The target is a beta-1,3-glucan biosynthesis protein from Nostocales, and the sequence used may be only one of its domains.

Target sequence: MKEILNRIEIWFNEHLPKVLADLNPGATESEIESLENQIGIQLPMSFREFYKWHNGQQGKTTGLFYGLEFLSLEGIFEQWKTWSDIIDVDETINEEIGGKSHIPGKVKEIYINKKWIPFVHDWGGNHIGIDFDPAERGRVGQVINFGRDEDVKFVLADDFESFLNWLMTQLESGNYIVDSEGYGSFNTMKPETEHFLDSVKLIYQSHL

The binding site combines helices, strands and loops. One helical stretch offers Glu78, Gln79, Thr82, Trp83, Asp85, Ile86 and Val89, a mixture of polar, acidic and greasy surface. Loops add Asp90, Glu96, Trp123, Arg148, Asp149 and Glu194. Acids are plentiful, but Arg148 and Lys201 are basic.

The binder is a 76-residue miniprotein: two helices joined by a long loop, all three touching the target.

Starting binder sequence: MTKKEAKKRLKFLRFLVDKEFYGPPRPRPGSPYYSNFRSERGPRYYKELEKINRPLFKKVLKELKEVKDFLAKIDK

In silico complex, binder last:
């Protein structure tokens, strides 16, 4: 984790220093434990180390994850609670609104799962998160997309540290278009899209 | 409230929760609104919309639970 965090700081300091300035101070152990108690899930070591580095963004600039916001622990809980409250009130929603796993058997084919923990948000109800309830061929701790508009679930990485390593490999290889003026913008170049989740799907569709 | 009225209300409340809380669906490649995410109606716009809608969402969820509880009792 320390090497990956250093790579993140180097890249953003050079290309989008205002995104680094937008990051909150690191979370305390107590704050992380509070979230774990609220969601009923023990978070992976690498995820805890990442949040001790910085507790999400203030949200005054473009997001850390190719324009999508890096949620604070409070933001994680707020988004998780939103979905949790919907399924708690309307338990039939998963029967009526399903989902699809891009690779069969990796992600459960439902709309809402309390064991999908969001850490990225586009502010339109779409997330990247950690999956603690995979389907029979999936891995506990795998990183997936999910949300209102994310009916096809992709496994973006087998764990959180692998996801961060993939992101830094993309950035260090030159796969970015950035605009540091004002609020800023931050997108992939290959493919060139307006939304990171569109880019991810196009990249991972090449496995079919 | 009648059973028919409760079912109609349930459909409306589900629509509010599932489709309207987060605003319009995110644009897709080929949509006339696709370029808006990064420029004019990107995450900043949707973030402000969520703040406005959050108090309403809580009220809608409360009513949704009441209507579902009512319908469940009628089936007994």

Every structure here is a computed model, and whether a mutation strengthens, weakens or preserves binding is likewise a computed judgement, not a measurement. Each mutant is compared with the template, the best design so far. A mutant predicted to bind better becomes the new template; any other is set aside.

## Mutant 1: p.Tyr34Glu

If p.Tyr34Glu is introduced, the predicted verdict for binding is a large impairment. In the template, the binder's loop residue Tyr34 lies against the target's Thr193 and Glu194, and its side chain hydrogen-bonds to the backbone of Glu194. With glutamate, the model no longer settles on a reliable interface. A likely reason is charge: the mutation sets an acid beside the acidic Glu194.

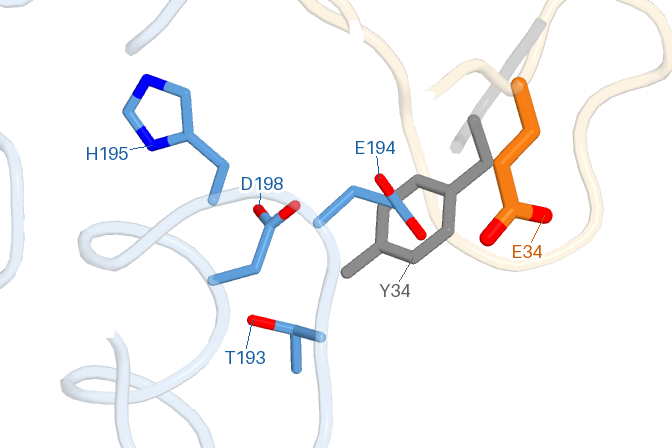
p.Tyr34Glu near the target's Thr193, Glu194, His195 and Asp198, with the old side chain gray, the new one orange and the target blue. In every panel, a dashed line is a polar contact in that particular model; the text follows the consensus of the predictions, so the two can differ.

## Mutant 2: p.Lys47Arg with p.Leu64Ser

It is the p.Lys47Arg, p.Leu64Ser double mutant whose binding to the target is assessed here, and that binding is predicted to be far weaker than the template's. Both residues lie in helix 2. Lys47 forms a salt bridge with the target's Glu69 and rests on Trp123; Leu64 covers Val89. Arginine keeps the positive charge, whereas serine gives up greasy surface, which may hurt. The two changes are not separated, so neither can be blamed alone.

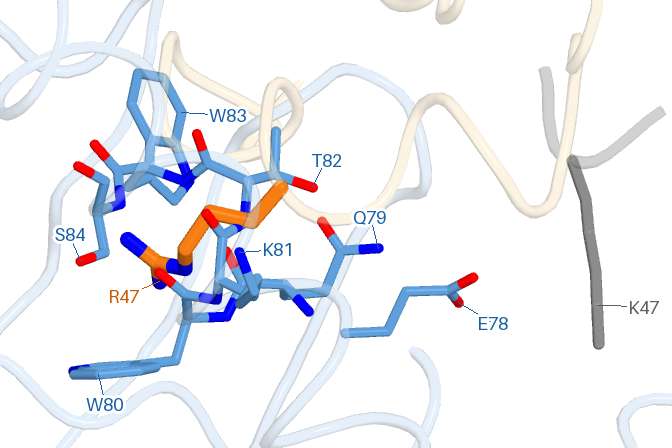
p.Lys47Arg, laid onto the earlier pose, near the target stretch from Glu78 to Ser84.

## Mutant 3: p.Tyr22Gly

Under p.Tyr22Gly, the predicted affinity of this binder moves sharply downward. Tyr22, in the loop, hydrogen-bonds to the target's Gln79 and lies against Trp83, Gly124 and Gly125. Glycine has no side chain with which to replace any of this, and that loss plausibly explains the fall. The modelled complex becomes too uncertain for new contacts to be read.

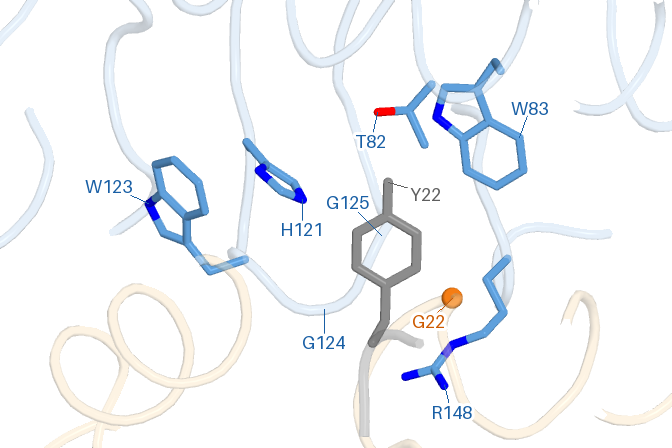
p.Tyr22Gly, laid onto the earlier pose, near the target's Thr82, Trp83, His121, Trp123, Gly124, Gly125 and Arg148.

## Mutant 4: p.Arg54His

p.Arg54His on the binder: predicted binding is far down against the template. Arg54, in helix 2, lies along the target's Glu78 and hydrogen-bonds to Thr82. Histidine is shorter and less reliably charged, so it probably serves an acidic neighbour less well. No dependable arrangement is predicted for the mutant.

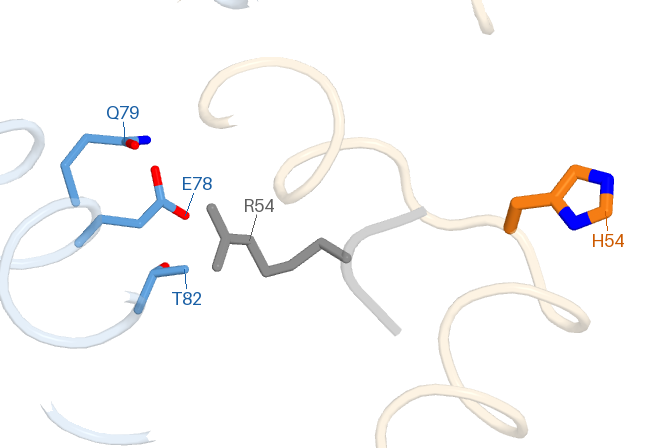
p.Arg54His, laid onto the earlier pose, near the target's Glu78, Gln79 and Thr82.

## Mutant 5: p.Glu50Arg

The p.Glu50Arg variant is predicted to bind the target much worse. Glu50, in helix 2, hydrogen-bonds to the target's Gln79 and touches Trp123. Arginine reverses the charge and is longer, but it too can hydrogen-bond. The template's contacts therefore do not fully explain so large a drop, and the mutant's own contacts cannot be trusted.

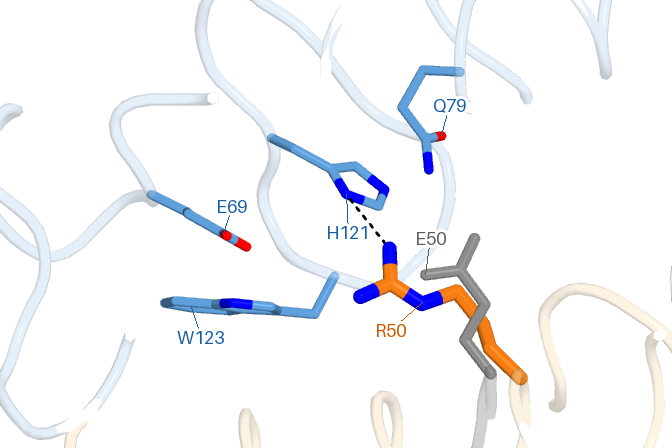
p.Glu50Arg near the target's Glu69, Gln79, His121 and Trp123.

## Mutant 6: p.Tyr46Phe

If p.Tyr46Phe is introduced, the predicted verdict for binding is a large impairment. Tyr46, in helix 2, stacks its bulk against the target's Trp123. Phenylalanine keeps the aromatic ring and loses only the hydroxyl, for which the template shows no hydrogen bond to the target. The contacts leave this result unexplained, and the mutant's placement is unreliable.

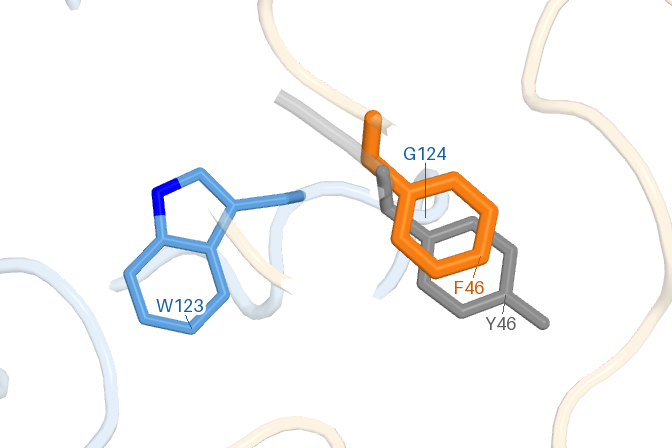
p.Tyr46Phe near the target's Trp123 and Gly124.

## Mutant 7: p.Pro43Ile

It is the p.Pro43Ile variant whose binding to the target is assessed here, and that binding is predicted to be stronger than the template's. Pro43, in helix 2, has only marginal contact with the target's Gly67, Asp122, Trp123 and Tyr183. Isoleucine settles against Trp123, and the side chain of the binder's Lys47 gains a hydrogen bond to the backbone of Gly59. The added greasy contact probably helps. This mutant becomes the template.

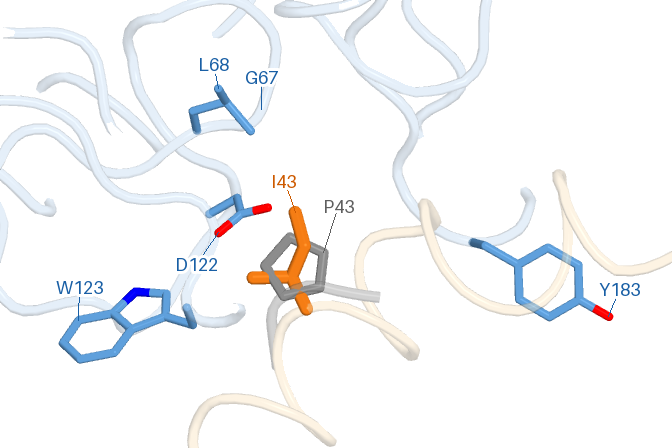
p.Pro43Ile near the target's Gly67, Leu68, Asp122, Trp123 and Tyr183.

## Mutant 8: p.Arg14Lys with p.Glu40Trp

Under p.Arg14Lys and p.Glu40Trp together, the predicted affinity of this binder moves sharply downward. Arg14, in helix 1, forms salt bridges with the target's Asp90 and Glu96 and a hydrogen bond to Thr92. Glu40, in helix 2, only grazes Tyr183 and Gly184. Lysine keeps the charge but may not sustain as many polar contacts; tryptophan adds considerable bulk. Which change matters more is not resolved.

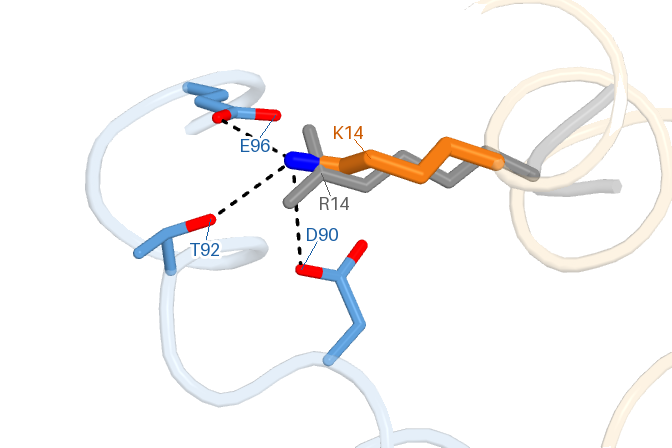
p.Arg14Lys near the target's Asp90, Thr92 and Glu96.

## Mutant 9: p.Tyr22Gly on the current template

p.Tyr22Gly on the binder: predicted binding is flat against the template. Glycine keeps only slight contact with the target's Gly124, Gly125 and Arg148. The binder shifts: Arg14 loses its salt bridge with Glu96 but lies against Ile93 and Glu96, while Asp18 reaches Ile97. These new contacts may offset the lost tyrosine. Why the same mutation fell so far on the starting design is not clear from the contacts.

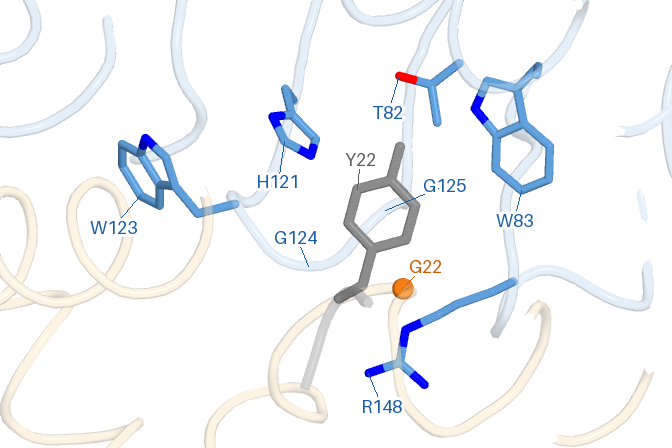
p.Tyr22Gly near the target's Thr82, Trp83, His121, Trp123, Gly124, Gly125 and Arg148.

## Mutant 10: p.Leu64Ile

The p.Leu64Ile variant is predicted to bind the target better. Leu64, in helix 2, covers the target's Val89; isoleucine covers Val89 and also touches Asp90. Elsewhere, Arg14 and Asp18 shift much as they did in the previous mutant, whose predicted binding was flat, so those shifts alone are a weak explanation. The slightly wider contact of an equally greasy side chain may contribute. The template now carries Ile43 and Ile64.

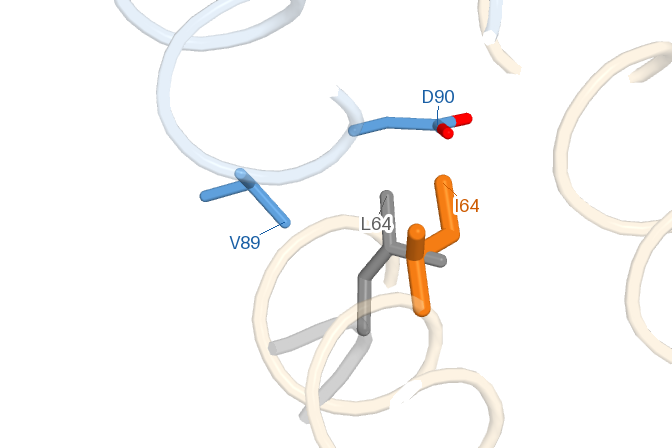
p.Leu64Ile near the target's Val89 and Asp90.

## Mutant 11: p.Asp18Lys with p.Arg38Lys

If p.Asp18Lys and p.Arg38Lys are introduced together, the predicted verdict for binding is impairment. Asp18, in helix 1, hydrogen-bonds to the target's Tyr111. Lys18 loses that bond, though it gains a salt bridge with Asp151 and hydrogen bonds to Arg148. In the loop, Lys38 keeps Arg38's salt bridge with Glu194 but now lies against Ser185. The new lysine may crowd the neighbouring Lys19, whose side chain loses its hydrogen bond to the backbone of Arg148. The pair leaves the responsibility undivided.

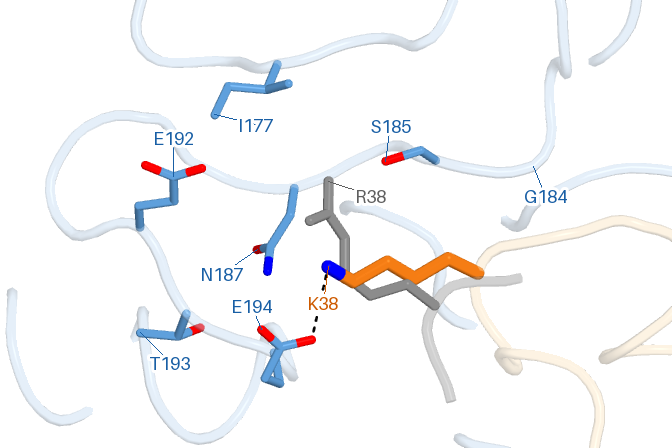
p.Arg38Lys near the target's Ile177, Gly184, Ser185, Asn187, Glu192, Thr193 and Glu194.

## Mutant 12: p.Arg14His with p.Pro25Tyr

It is the p.Arg14His, p.Pro25Tyr double mutant whose binding to the target is assessed here, and that binding is predicted to be far weaker than the template's. Arg14 now bridges to the target's Asp90, hydrogen-bonds to Thr92 and lies against Ile93 and Glu96. Histidine is a weaker partner for acids, a plausible source of loss. Pro25, in the loop, makes only light contact with Arg148 and Asp149, but its change to bulky tyrosine may matter too.

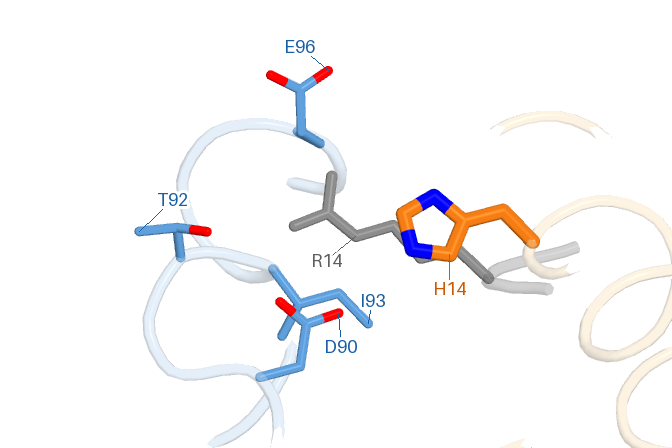
p.Arg14His, laid onto the earlier pose, near the target's Asp90, Thr92, Ile93 and Glu96.

## Mutant 13: p.Arg54Ser

Under p.Arg54Ser, the predicted affinity of this binder moves sharply downward. Arg54 hydrogen-bonds to the target's Thr82 from helix 2. Serine can hydrogen-bond, but it is short and uncharged, so it probably cannot reach as arginine does. The model again fails to place the mutant dependably.

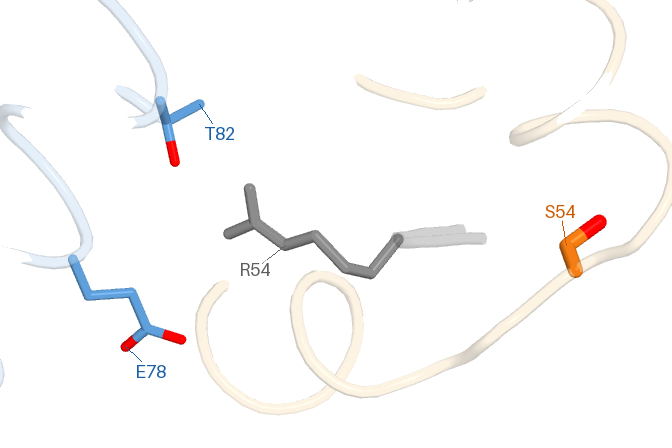
p.Arg54Ser, laid onto the earlier pose, near the target's Glu78 and Thr82.

## Mutant 14: p.Glu40Arg with p.Lys68Phe

p.Glu40Arg and p.Lys68Phe on the binder: predicted binding is far down against the template. Both sit in helix 2. Glu40 rests on the target's Tyr183, while Lys68 forms a salt bridge with Asp90 and a hydrogen bond to Thr92. Phenylalanine can make neither polar contact, which may account for part of the fall, but the charge reversal at position 40 is not tested separately.

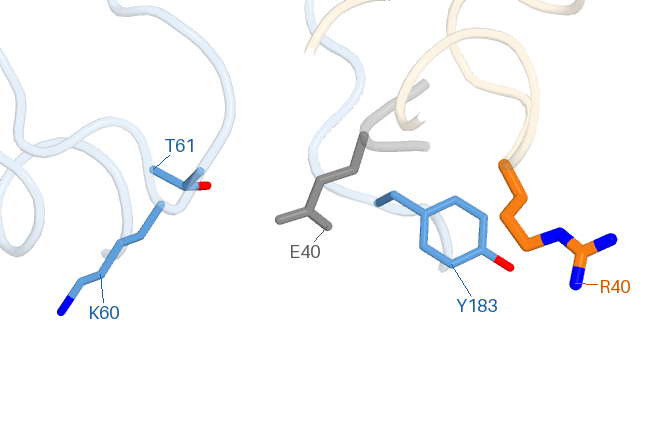
p.Glu40Arg, laid onto the earlier pose, near the target's Lys60, Thr61 and Tyr183.

## Mutant 15: p.Lys19Arg

The p.Lys19Arg variant is predicted to bind the target about as well. Residue 19, in helix 1, hydrogen-bonds to Arg148 through its own backbone, and its side chain hydrogen-bonds to the backbone of Arg148. Arginine keeps both. It adds a salt bridge with Asp149 but also brings its positive charge close to Arg148's, and these effects may cancel.

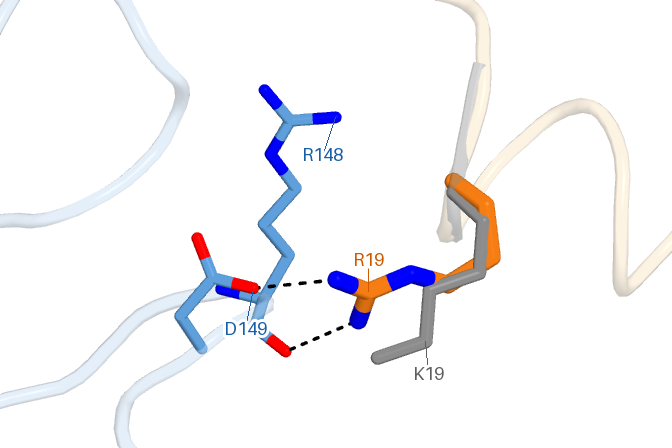
p.Lys19Arg near the target's Arg148 and Asp149.

## Mutant 16: p.Arg14Gln

If p.Arg14Gln is introduced, the predicted verdict for binding is a large impairment. Here Arg14 changes alone. Glutamine remains polar but has no charge, so it cannot form the salt bridge with the target's Asp90; this is the likeliest reason for the fall. No trustworthy new contacts emerge.

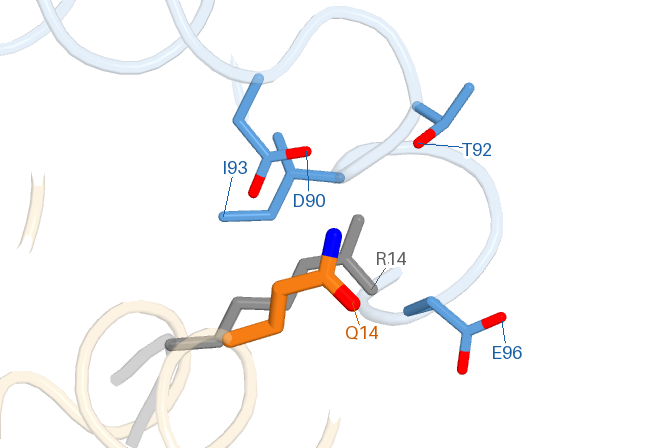
p.Arg14Gln, laid onto the earlier pose, near the target's Asp90, Thr92, Ile93 and Glu96.

## Mutant 17: p.Asp18Lys

It is the p.Asp18Lys variant whose binding to the target is assessed here, and that binding is predicted to be weaker than the template's. Lys18 still lies against Ile97 and Tyr111 and gains a salt bridge with Asp151, but the hydrogen bond to Tyr111 disappears. Lys19 and Tyr22 each lose a hydrogen bond to Arg148 as well. These losses probably outweigh the gain. The mutation is thus unfavorable even without p.Arg38Lys.

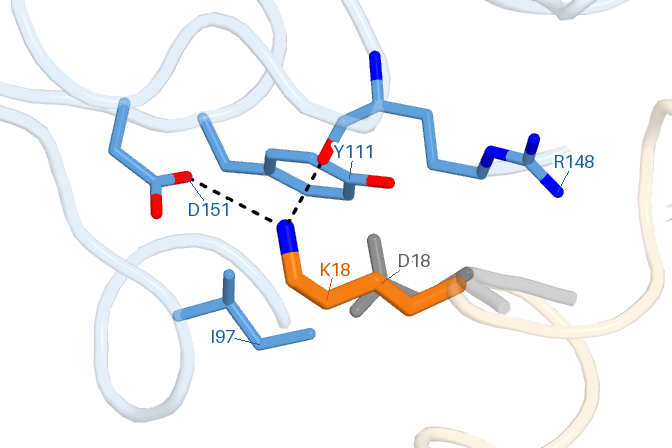
p.Asp18Lys near the target's Ile97, Tyr111, Arg148 and Asp151.

## Mutant 18: p.Ser35Lys with p.Arg38Lys

Under p.Ser35Lys and p.Arg38Lys together, the predicted affinity of this binder moves upward. Both residues are in the loop. Ser35 scarcely meets the target's Glu194; Lys35 lies against it, a suitable neighbour for a positive charge. Arg38 has a salt bridge with Glu194. Lys38 instead hydrogen-bonds to Asn187 and to the backbones of Tyr66, Phe186 and Glu194, and touches Gly67 and Trp123. The richer polar network may help, but the two lysines share the credit. This mutant becomes the template.

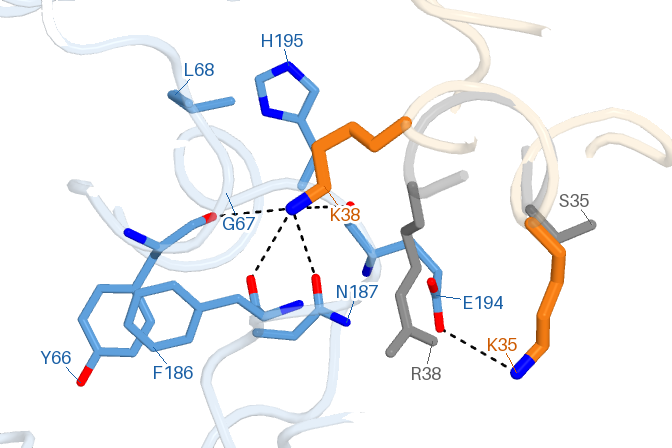
p.Ser35Lys and p.Arg38Lys near the target's Tyr66, Gly67, Leu68, Phe186, Asn187, Glu194 and His195.

## The final design

The last template is the best design overall, predicted to bind far better than the starting one. It carries p.Ser35Lys, p.Arg38Lys, p.Pro43Ile and p.Leu64Ile.

Final binder sequence: MTKKEAKKRLKFLRFLVDKEFYGPPRPRPGSPYYKNFKSERGIRYYKELEKINRPLFKKVLKEIKEVKDFLAKIDK

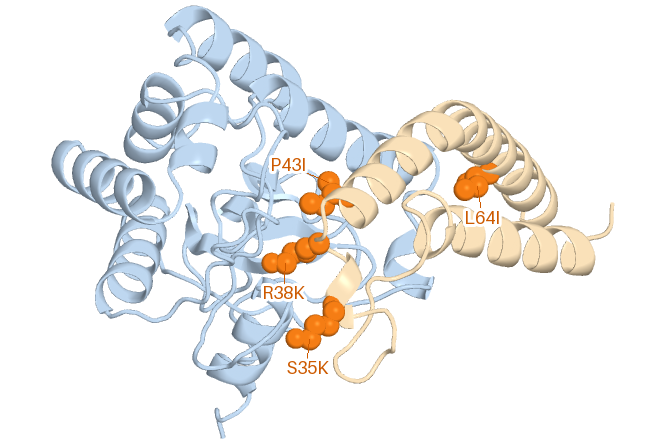
The whole final complex, with the target pale blue, the binder pale orange and the side chains that differ from the start shown as orange spheres.

## What this target wants from a binder

The predictions favor positive side chains opposite the target's acids. Arginine at position 14, facing Asp90, is the clearest case: glutamine alone is very costly, and lysine and histidine also fail, though each came with a second mutation. Arg54, near Glu78 and Thr82, tolerates neither histidine nor serine. Lysines at 35 and 38 are favored as a pair around Glu194 and Asn187.

Positive charge is not welcome everywhere. Position 18 favors aspartate, which hydrogen-bonds to Tyr111, over lysine. Position 19, beside Arg148, accepts lysine or arginine equally. Position 50 favors glutamate over arginine, for reasons the contacts leave open.

Greasy side chains suit helix 2 where it meets Trp123 and Val89: isoleucine is favored at 43 and 64. Serine at 64 looks risky, but it was tested only alongside p.Lys47Arg. Tyrosine is favored over phenylalanine at 46 and over glutamate at 34, where an added acid would face Glu194. At 22, the value of tyrosine depends on the rest of the design.

The predictions therefore advise against removing charge at 14 or shortening 54, and against placing an acid near Glu194. Positions 25, 40, 47 and 68 changed only in company, so their individual preferences remain open.